Researcher: The target is a thiamine monophosphate synthase/TENI family protein.

Target sequence: MKIHVLSDGKQTNEQFVKRVMHAETEIDALHFREYERTAKELYQLIDQCLQAGFPLHKMIVHDRLDVAHAHQIQTVQVGYRSLPIPVIRVRFSEFSIIESVHSIEELHKSEADQCMLSPIFHTSCKKDAIPLAADILQTAKRPYIALGGITPHNVHLVKSERIAIRSGFWEAENGCDILKIYREMRENYEEL

Starting binder: DDDDDDDDEELRALPGYSRRSRRFYRFLRKSMKLAWKIGIVDSPDFFEAAMIVGRDLELSPETAREVYDLAYAQVRAEMEAEEAAQ

Predicted starting complex, target first:
Amino acid sequence: MKIHVLSDGKQTNEQFVKRVMHAETEIDALHFREYERTAKELYQLIDQCLQAGFPLHKMIVHDRLDVAHAHQIQTVQVGYRSLPIPVIRVRFSEFSIIESVHSIEELHKSEADQCMLSPIFHTSCKKDAIPLAADILQTAKRPYIALGGITPHNVHLVKSERIAIRSGFWEAENGCDILKIYREMRENYEEL
Amino acid sequence: DDDDDDDDEELRALPGYSRRSRRFYRFLRKSMKLAWKIGIVDSPDFFEAAMIVGRDLELSPETAREVYDLAYAQVRAEMEAEEAAQ
């Protein structure tokens, strides 16, 4: 199982760097989802993570292609606020692209290299979002990164080998230990 | 592993005792201990997620609930005893 961690937009640089460095071995990908930061502020945050030793190849930038380019980060995530994928392919051909999608239909139509499919479960941050039904998720014909309401008690129900976690990481007492528990819960189910 | 050596006498006494109920019990014991450590073992969501596993093992809802209640009682007793010893 691969664990993606999304930033929550609520950390200082010092808090962010300390937490992700403490949990680095358990993080397979780190998403800089920092829409409230300027390009300069996001560039500085990523720079501080790099200086602390967080691996460049694990970094993913949401929306800010300019910041990703400046740090030579090869993977970006795009959604409704982002440039169209065909434009990115022509003008920024270096990027591997992850698209945010919200249905199996969108998953199958996406021209991205990978898709992030949400919400898998109910989440308090999107109270009006309706979770995708399990029988509908079974119809997926390509891999996806599962996002939305994934917790240690339900992670074993997720069929994807790739999960994304946001609040569960940042709100836990110990970010490293919580990621290990996510893995142990999934492994316990797989041992059935 | 020799699963029979680890079986609880109370588990074997359940009306729905089977290989599948034993596997569900072992899954629950481990999952409940992990859930206890992070404070989610009493969550309704944890219970509902666990019942889905019981259904996937083809257990009746009644058998799955009995196995769940037994595993929970055992884990609670063990974790409380460990905390009291600290």

Modeller: Every structure and binding outcome here is a computed prediction, with no measurement behind it.

Researcher: The first trial changes the binder's Leu34 to His, in helix 2. Is binding stronger or weaker?

Modeller: Much weaker, by prediction. Leu34 rests against the target's Glu184 and Met185. His hydrogen-bonds to Glu184 but loses Met185, and the binder sits differently. Nonpolar packing probably matters here. The starting design remains the parent, the one carried forward.

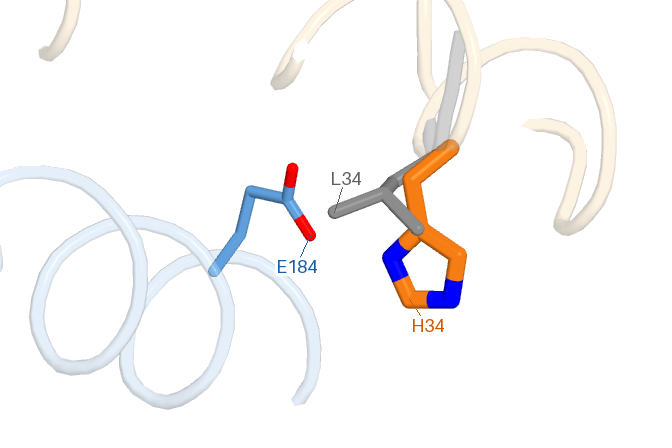
Leu34 to His near target Glu184, with the old binder laid onto the new pose, the old side chain gray, the new orange and target residues blue. Here and below, any dashes link polar atoms that lie close in one sampled model; some don't hold up in repeat predictions, and the text doesn't count them.

Researcher: Tell me whether Arg23 to His with Ile52 to Ala leaves binding better or worse.

Modeller: Far worse, as modelled. In helix 2, Arg23 hydrogen-bonds to the backbone of target Leu192, a residue His only grazes. In helix 3, Ala loses Ile52's contact with target Leu157. Either shortening could be responsible.

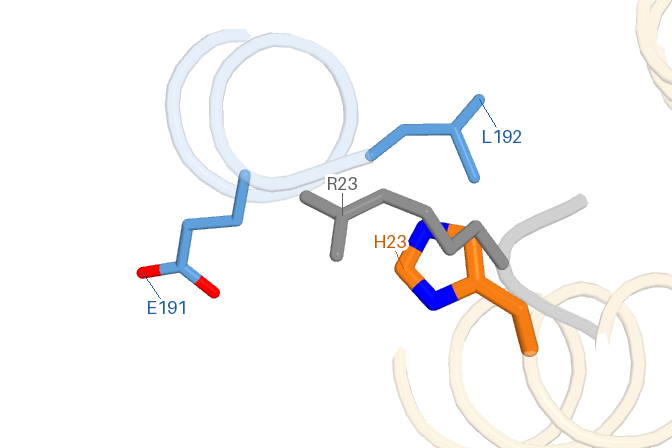
Arg23 to His beside target Glu191 and Leu192.

Researcher: Can you tell me how binding shifts, if at all, with Phe46 to Gln in helix 3?

Modeller: It is predicted to shift upward, making this the new parent. Both side chains lie against target His153, which may prefer a polar neighbour. The binder's Ile40 also gains a backbone hydrogen bond to His153, while its Phe27 and Leu34 reach target His156 and Ile181 respectively.

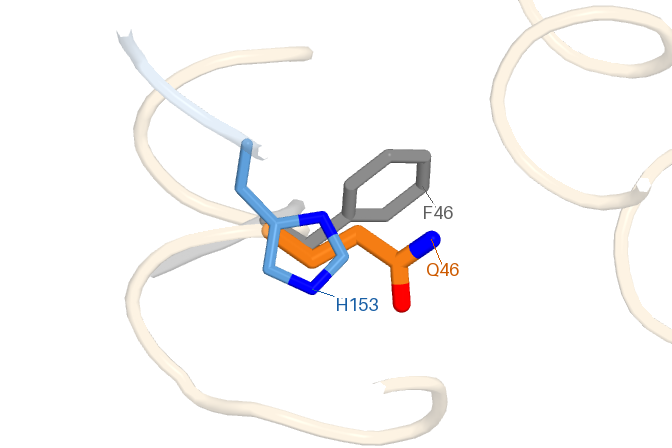
Phe46 to Gln beside target His153.

Researcher: How does Ile40 to Leu, in the binder's loop, change affinity?

Modeller: Predicted affinity is about unchanged, so the parent stays. Leu keeps the packing against target Pro152 and His153, along with the backbone hydrogen bond, suggesting that either isomer fits.

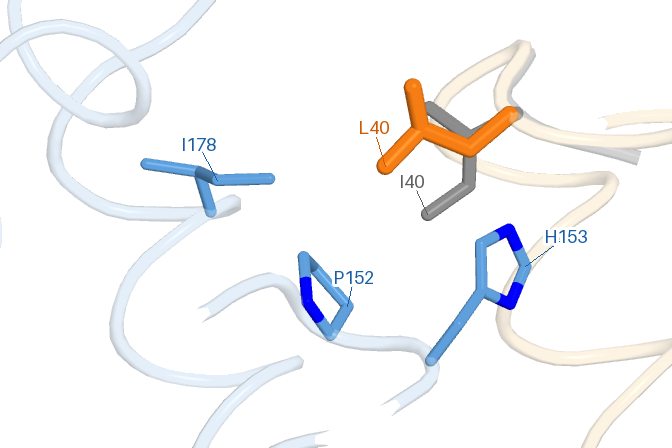
Ile40 to Leu with target Pro152, His153 and Ile178.

Researcher: Does a variant with Phe27 to Leu and Leu34 to Lys hold on more tightly?

Modeller: Seemingly not; its computed grip loosens greatly. In the parent, these helix 2 residues cover the target's His156, Asn188 and Tyr189, and its Ile181, Glu184 and Met185. The variant cannot be placed reliably, so its contacts are unknown. Losing the ring or burying a charge could each hurt.

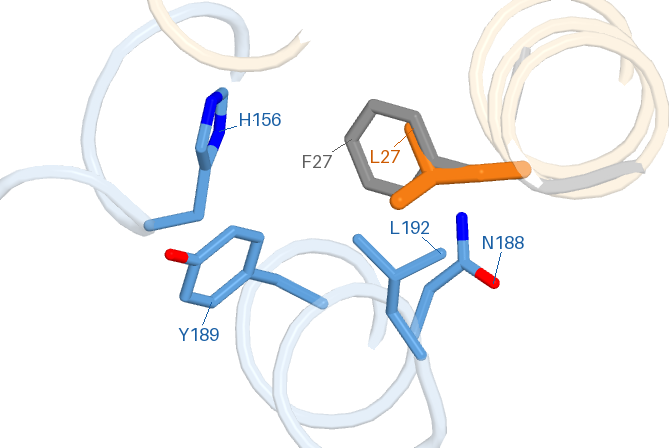
Phe27 to Leu, with the variant laid onto the parent's pose, near target His156, Asn188, Tyr189 and Leu192.

Researcher: Pick the word for binding with Ala35 to Glu, in helix 2: stronger or weaker?

Modeller: Weaker, by a large predicted margin. Ala only brushes target His153 and Met185, whereas Glu presses against both and hydrogen-bonds to His153. Those gains don't explain the loss, though confining a charged group may be costly.

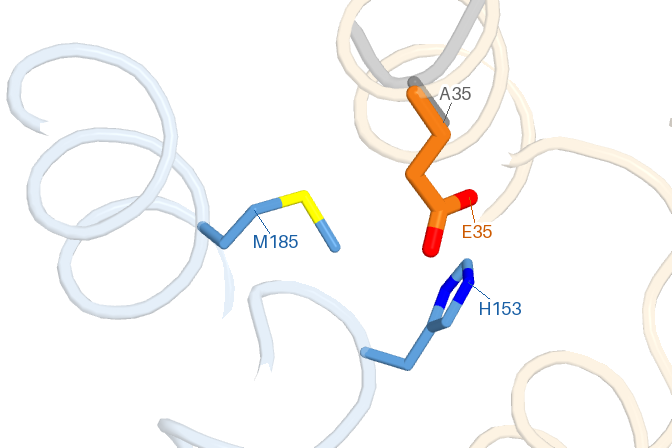
Ala35 to Glu with target His153 and Met185.

Researcher: Does Gln46 to Leu leave binding better or worse than the parent's?

Modeller: Far worse, in the prediction. Leu still meets target His153, but binder Phe27 trades target His156 for Leu192, and binder Ala49 loses target Asn154. Since Gln also outdoes Phe, this position seems to favor polarity.

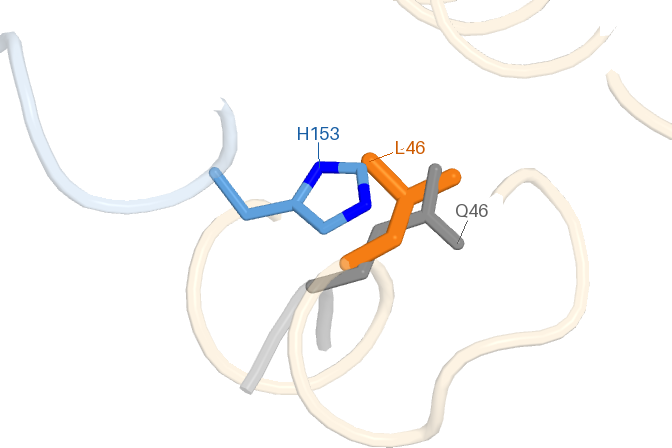
Gln46 to Leu beside target His153.

Researcher: How does binding shift, if at all, with Ser31 to Ala plus Leu57 to Gly?

Modeller: Modelled binding shifts downward. In helix 2, Ala lacks the hydroxyl that bonds Ser31 to target Asn188. In helix 3, Gly gives up Leu57's contact with target Leu192, and binder Arg23 lets go of that residue too. The two mutations' effects can't be separated.

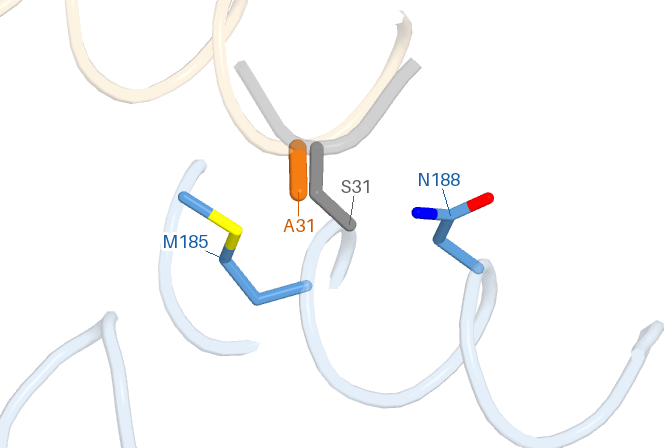
Ser31 to Ala near target Met185 and Asn188.

Researcher: How does Asp45 to His with Gln46 to Leu change affinity?

Modeller: It is expected to lower it. Both new helix 3 residues lean on target His153, which Asp45 scarcely reaches, but binder Ile40 loses its backbone hydrogen bond there and its contact with target Pro152. Leu46 is unfavorable alone, so His45 need not be at fault.

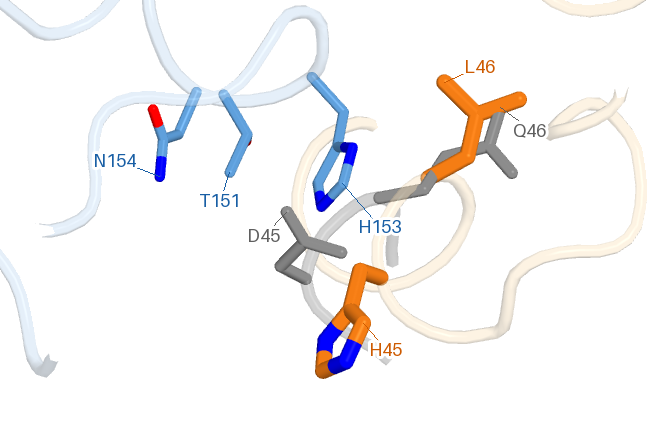
Asp45 to His and Gln46 to Leu with target Thr151, His153 and Asn154.

Researcher: Does Lys30 to Gln, in helix 2, give a tighter hold?

Modeller: Apparently not; the predicted grip loosens. Lys30 forms a salt bridge with target Glu191 and lies along Asn188. The shorter, neutral Gln loses the bridge and most of that packing, either of which could matter.

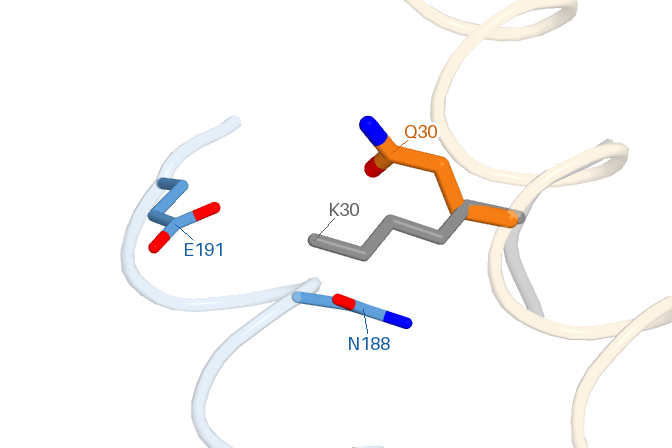
Lys30 to Gln near target Asn188 and Glu191.

Researcher: Which word fits binding with Ser31 to Gln and Gln46 to Ser: stronger or weaker?

Modeller: Stronger, as computed, and both mutations enter the parent. Gln31 keeps a hydrogen bond to target Asn188 and reaches Met185, touching it and bonding to its backbone. Ser46 remains a polar neighbour for target His153. Binder Lys30 loses its salt bridge, and Phe27 its backbone bond to Asn188. Gln's reach may outweigh those losses, but neither mutation is tested alone.

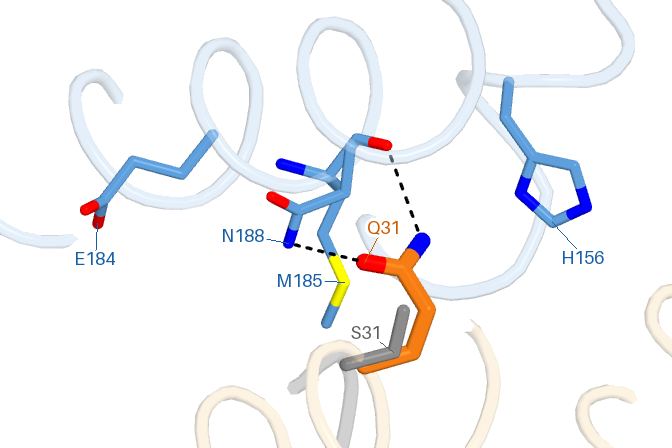
Ser31 to Gln among target His156, Glu184, Met185 and Asn188.

Researcher: Tell me whether Gln31 to Ile with Ala49 to Ser binds better or worse than this parent.

Modeller: Much worse, by prediction. Ile still touches target Met185 but cannot make Gln's side-chain hydrogen bonds. In helix 3, Ser49 meets target His153 and bonds to its backbone, where Ala touches Asn154. The lost bonds at position 31 are a plausible cause.

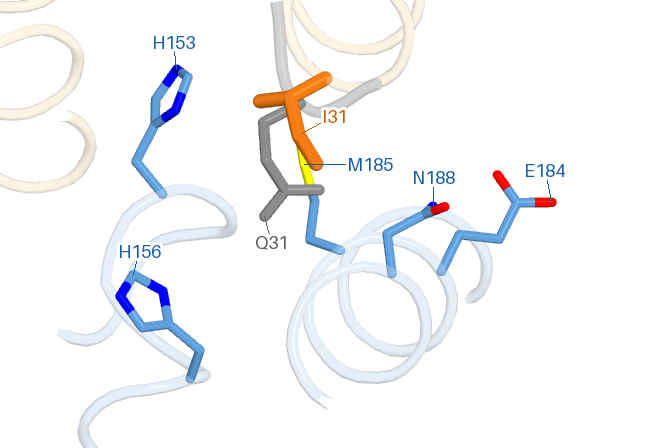
Gln31 to Ile among target His153, His156, Glu184, Met185 and Asn188.

Researcher: Could you say how binding shifts, if at all, with Lys30 to Leu?

Modeller: It doesn't shift appreciably in the prediction, so Lys stays. Both residues lie along target Asn188, and this parent already lacks the salt bridge, so Leu presumably supplies the packing that remains.

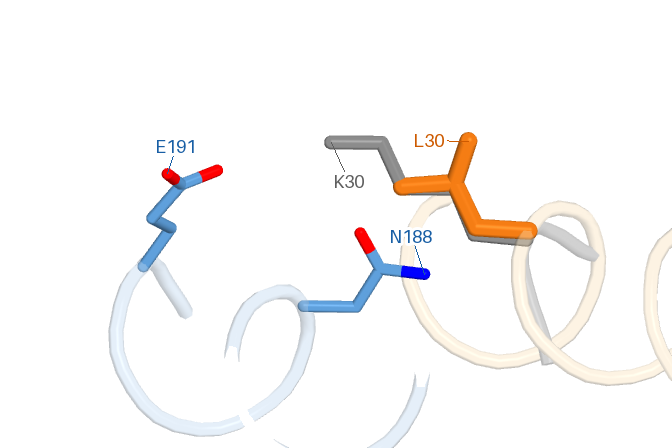
Lys30 to Leu near target Asn188 and Glu191.

Researcher: What do Phe27 to Trp and Gln31 to Trp together do to affinity?

Modeller: They lower predicted affinity sharply. Trp27 keeps Phe's partners, but Trp31 sits against target His156 and Met185 without Gln's hydrogen bonds. Binder Ile40 loses its backbone bond, and Ser46 and Ala49 part from target His153 and Asn154. The added bulk may wedge the surfaces apart.

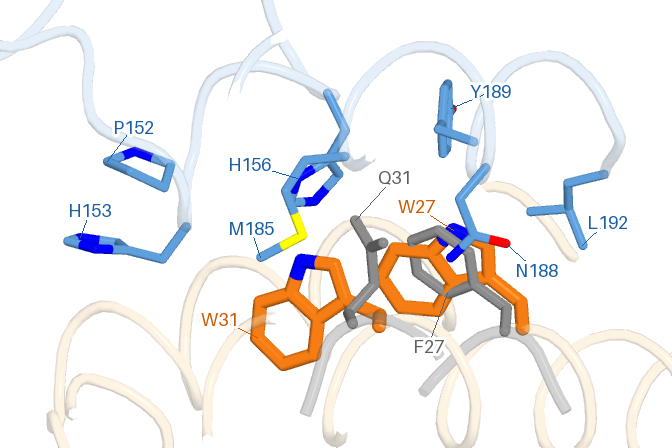
Phe27 to Trp and Gln31 to Trp with target residues including His153, His156, Met185 and Asn188.

Researcher: Does the variant with Glu10 to Ala and Arg19 to Ser hold on more tightly?

Modeller: Seemingly not; its modelled grip stays similar, and the parent is kept. These positions, in helices 1 and 2, make no lasting contact with the target before or after.

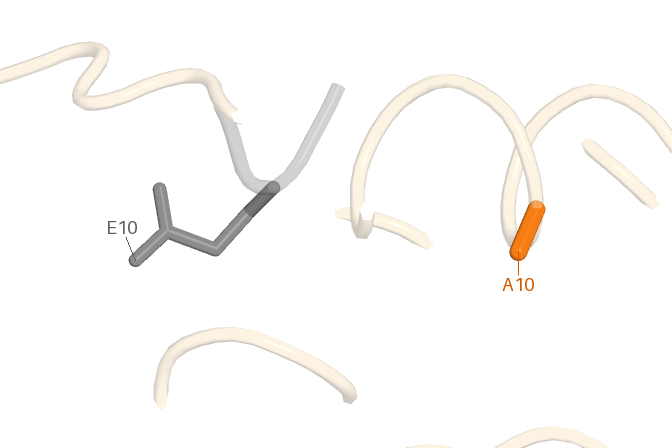
Glu10 to Ala, with the old binder laid onto the new pose and no target residue close enough to draw.

Researcher: And Phe27 to Tyr with Ala49 to Ser: stronger or weaker?

Modeller: Stronger, by prediction, so this becomes the parent. Tyr27 keeps target Asn188, Tyr189 and Leu192 but leaves His156, which binder Val53 picks up. Ser49 again trades target Asn154 for His153, bonding to its backbone. That bond may help when Gln31 is retained, though neither mutation can take sole credit.

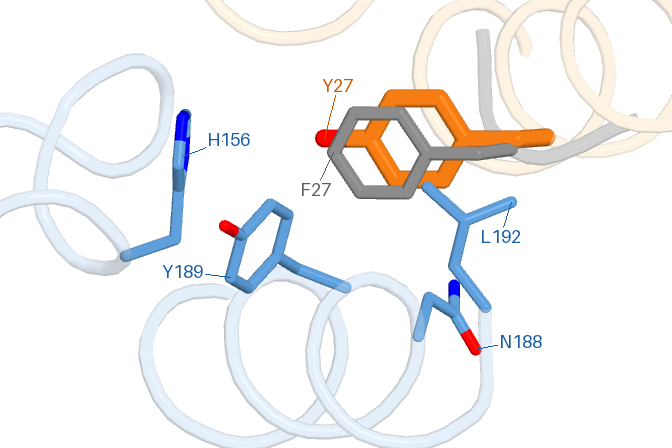
Phe27 to Tyr among target His156, Asn188, Tyr189 and Leu192.

Researcher: Which design is best overall?

Modeller: That last one, predicted to bind far better than the start, with a confidently modelled interface. It carries Phe27 to Tyr, Ser31 to Gln, Phe46 to Ser and Ala49 to Ser.

Final binder: DDDDDDDDEELRALPGYSRRSRRFYRYLRKQMKLAWKIGIVDSPDSFESAMIVGRDLELSPETAREVYDLAYAQVRAEMEAEEAAQ

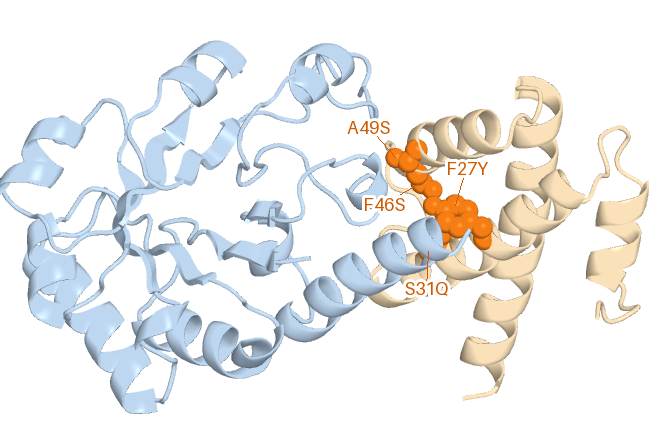
The final complex, with the target pale blue, the binder pale orange and side chains that differ from the start as orange spheres.

Researcher: What does this target want from a binder?

Modeller: Along binder helix 2, the predictions favor Phe or Tyr at 27 against target Asn188, Tyr189 and Leu192, and Gln at 31 bonding to Met185 and Asn188. Position 30 takes Lys or Leu, while nonpolar Leu34 and Ile38 cover the target's Ile178, Ile181 and Met185.

Around target His153, they favor Ile or Leu at binder position 40 and polar residues at 46 and perhaps 49, with Asp45 bonding to target Thr151. The binder's Arg23 and Leu57 hold target Leu192, and its nonpolar Ile52 and Val53 cover target Leu157, His156 and Tyr189.

They argue against His at 34, Glu at 35, Gln at 30 and Leu or Phe at 46. Less certainly, because the mutations come in pairs, they disfavor giving up the hydrogen bonds at 31, removing the ring at 27, placing Lys at 34, or trimming 23, 52 and 57.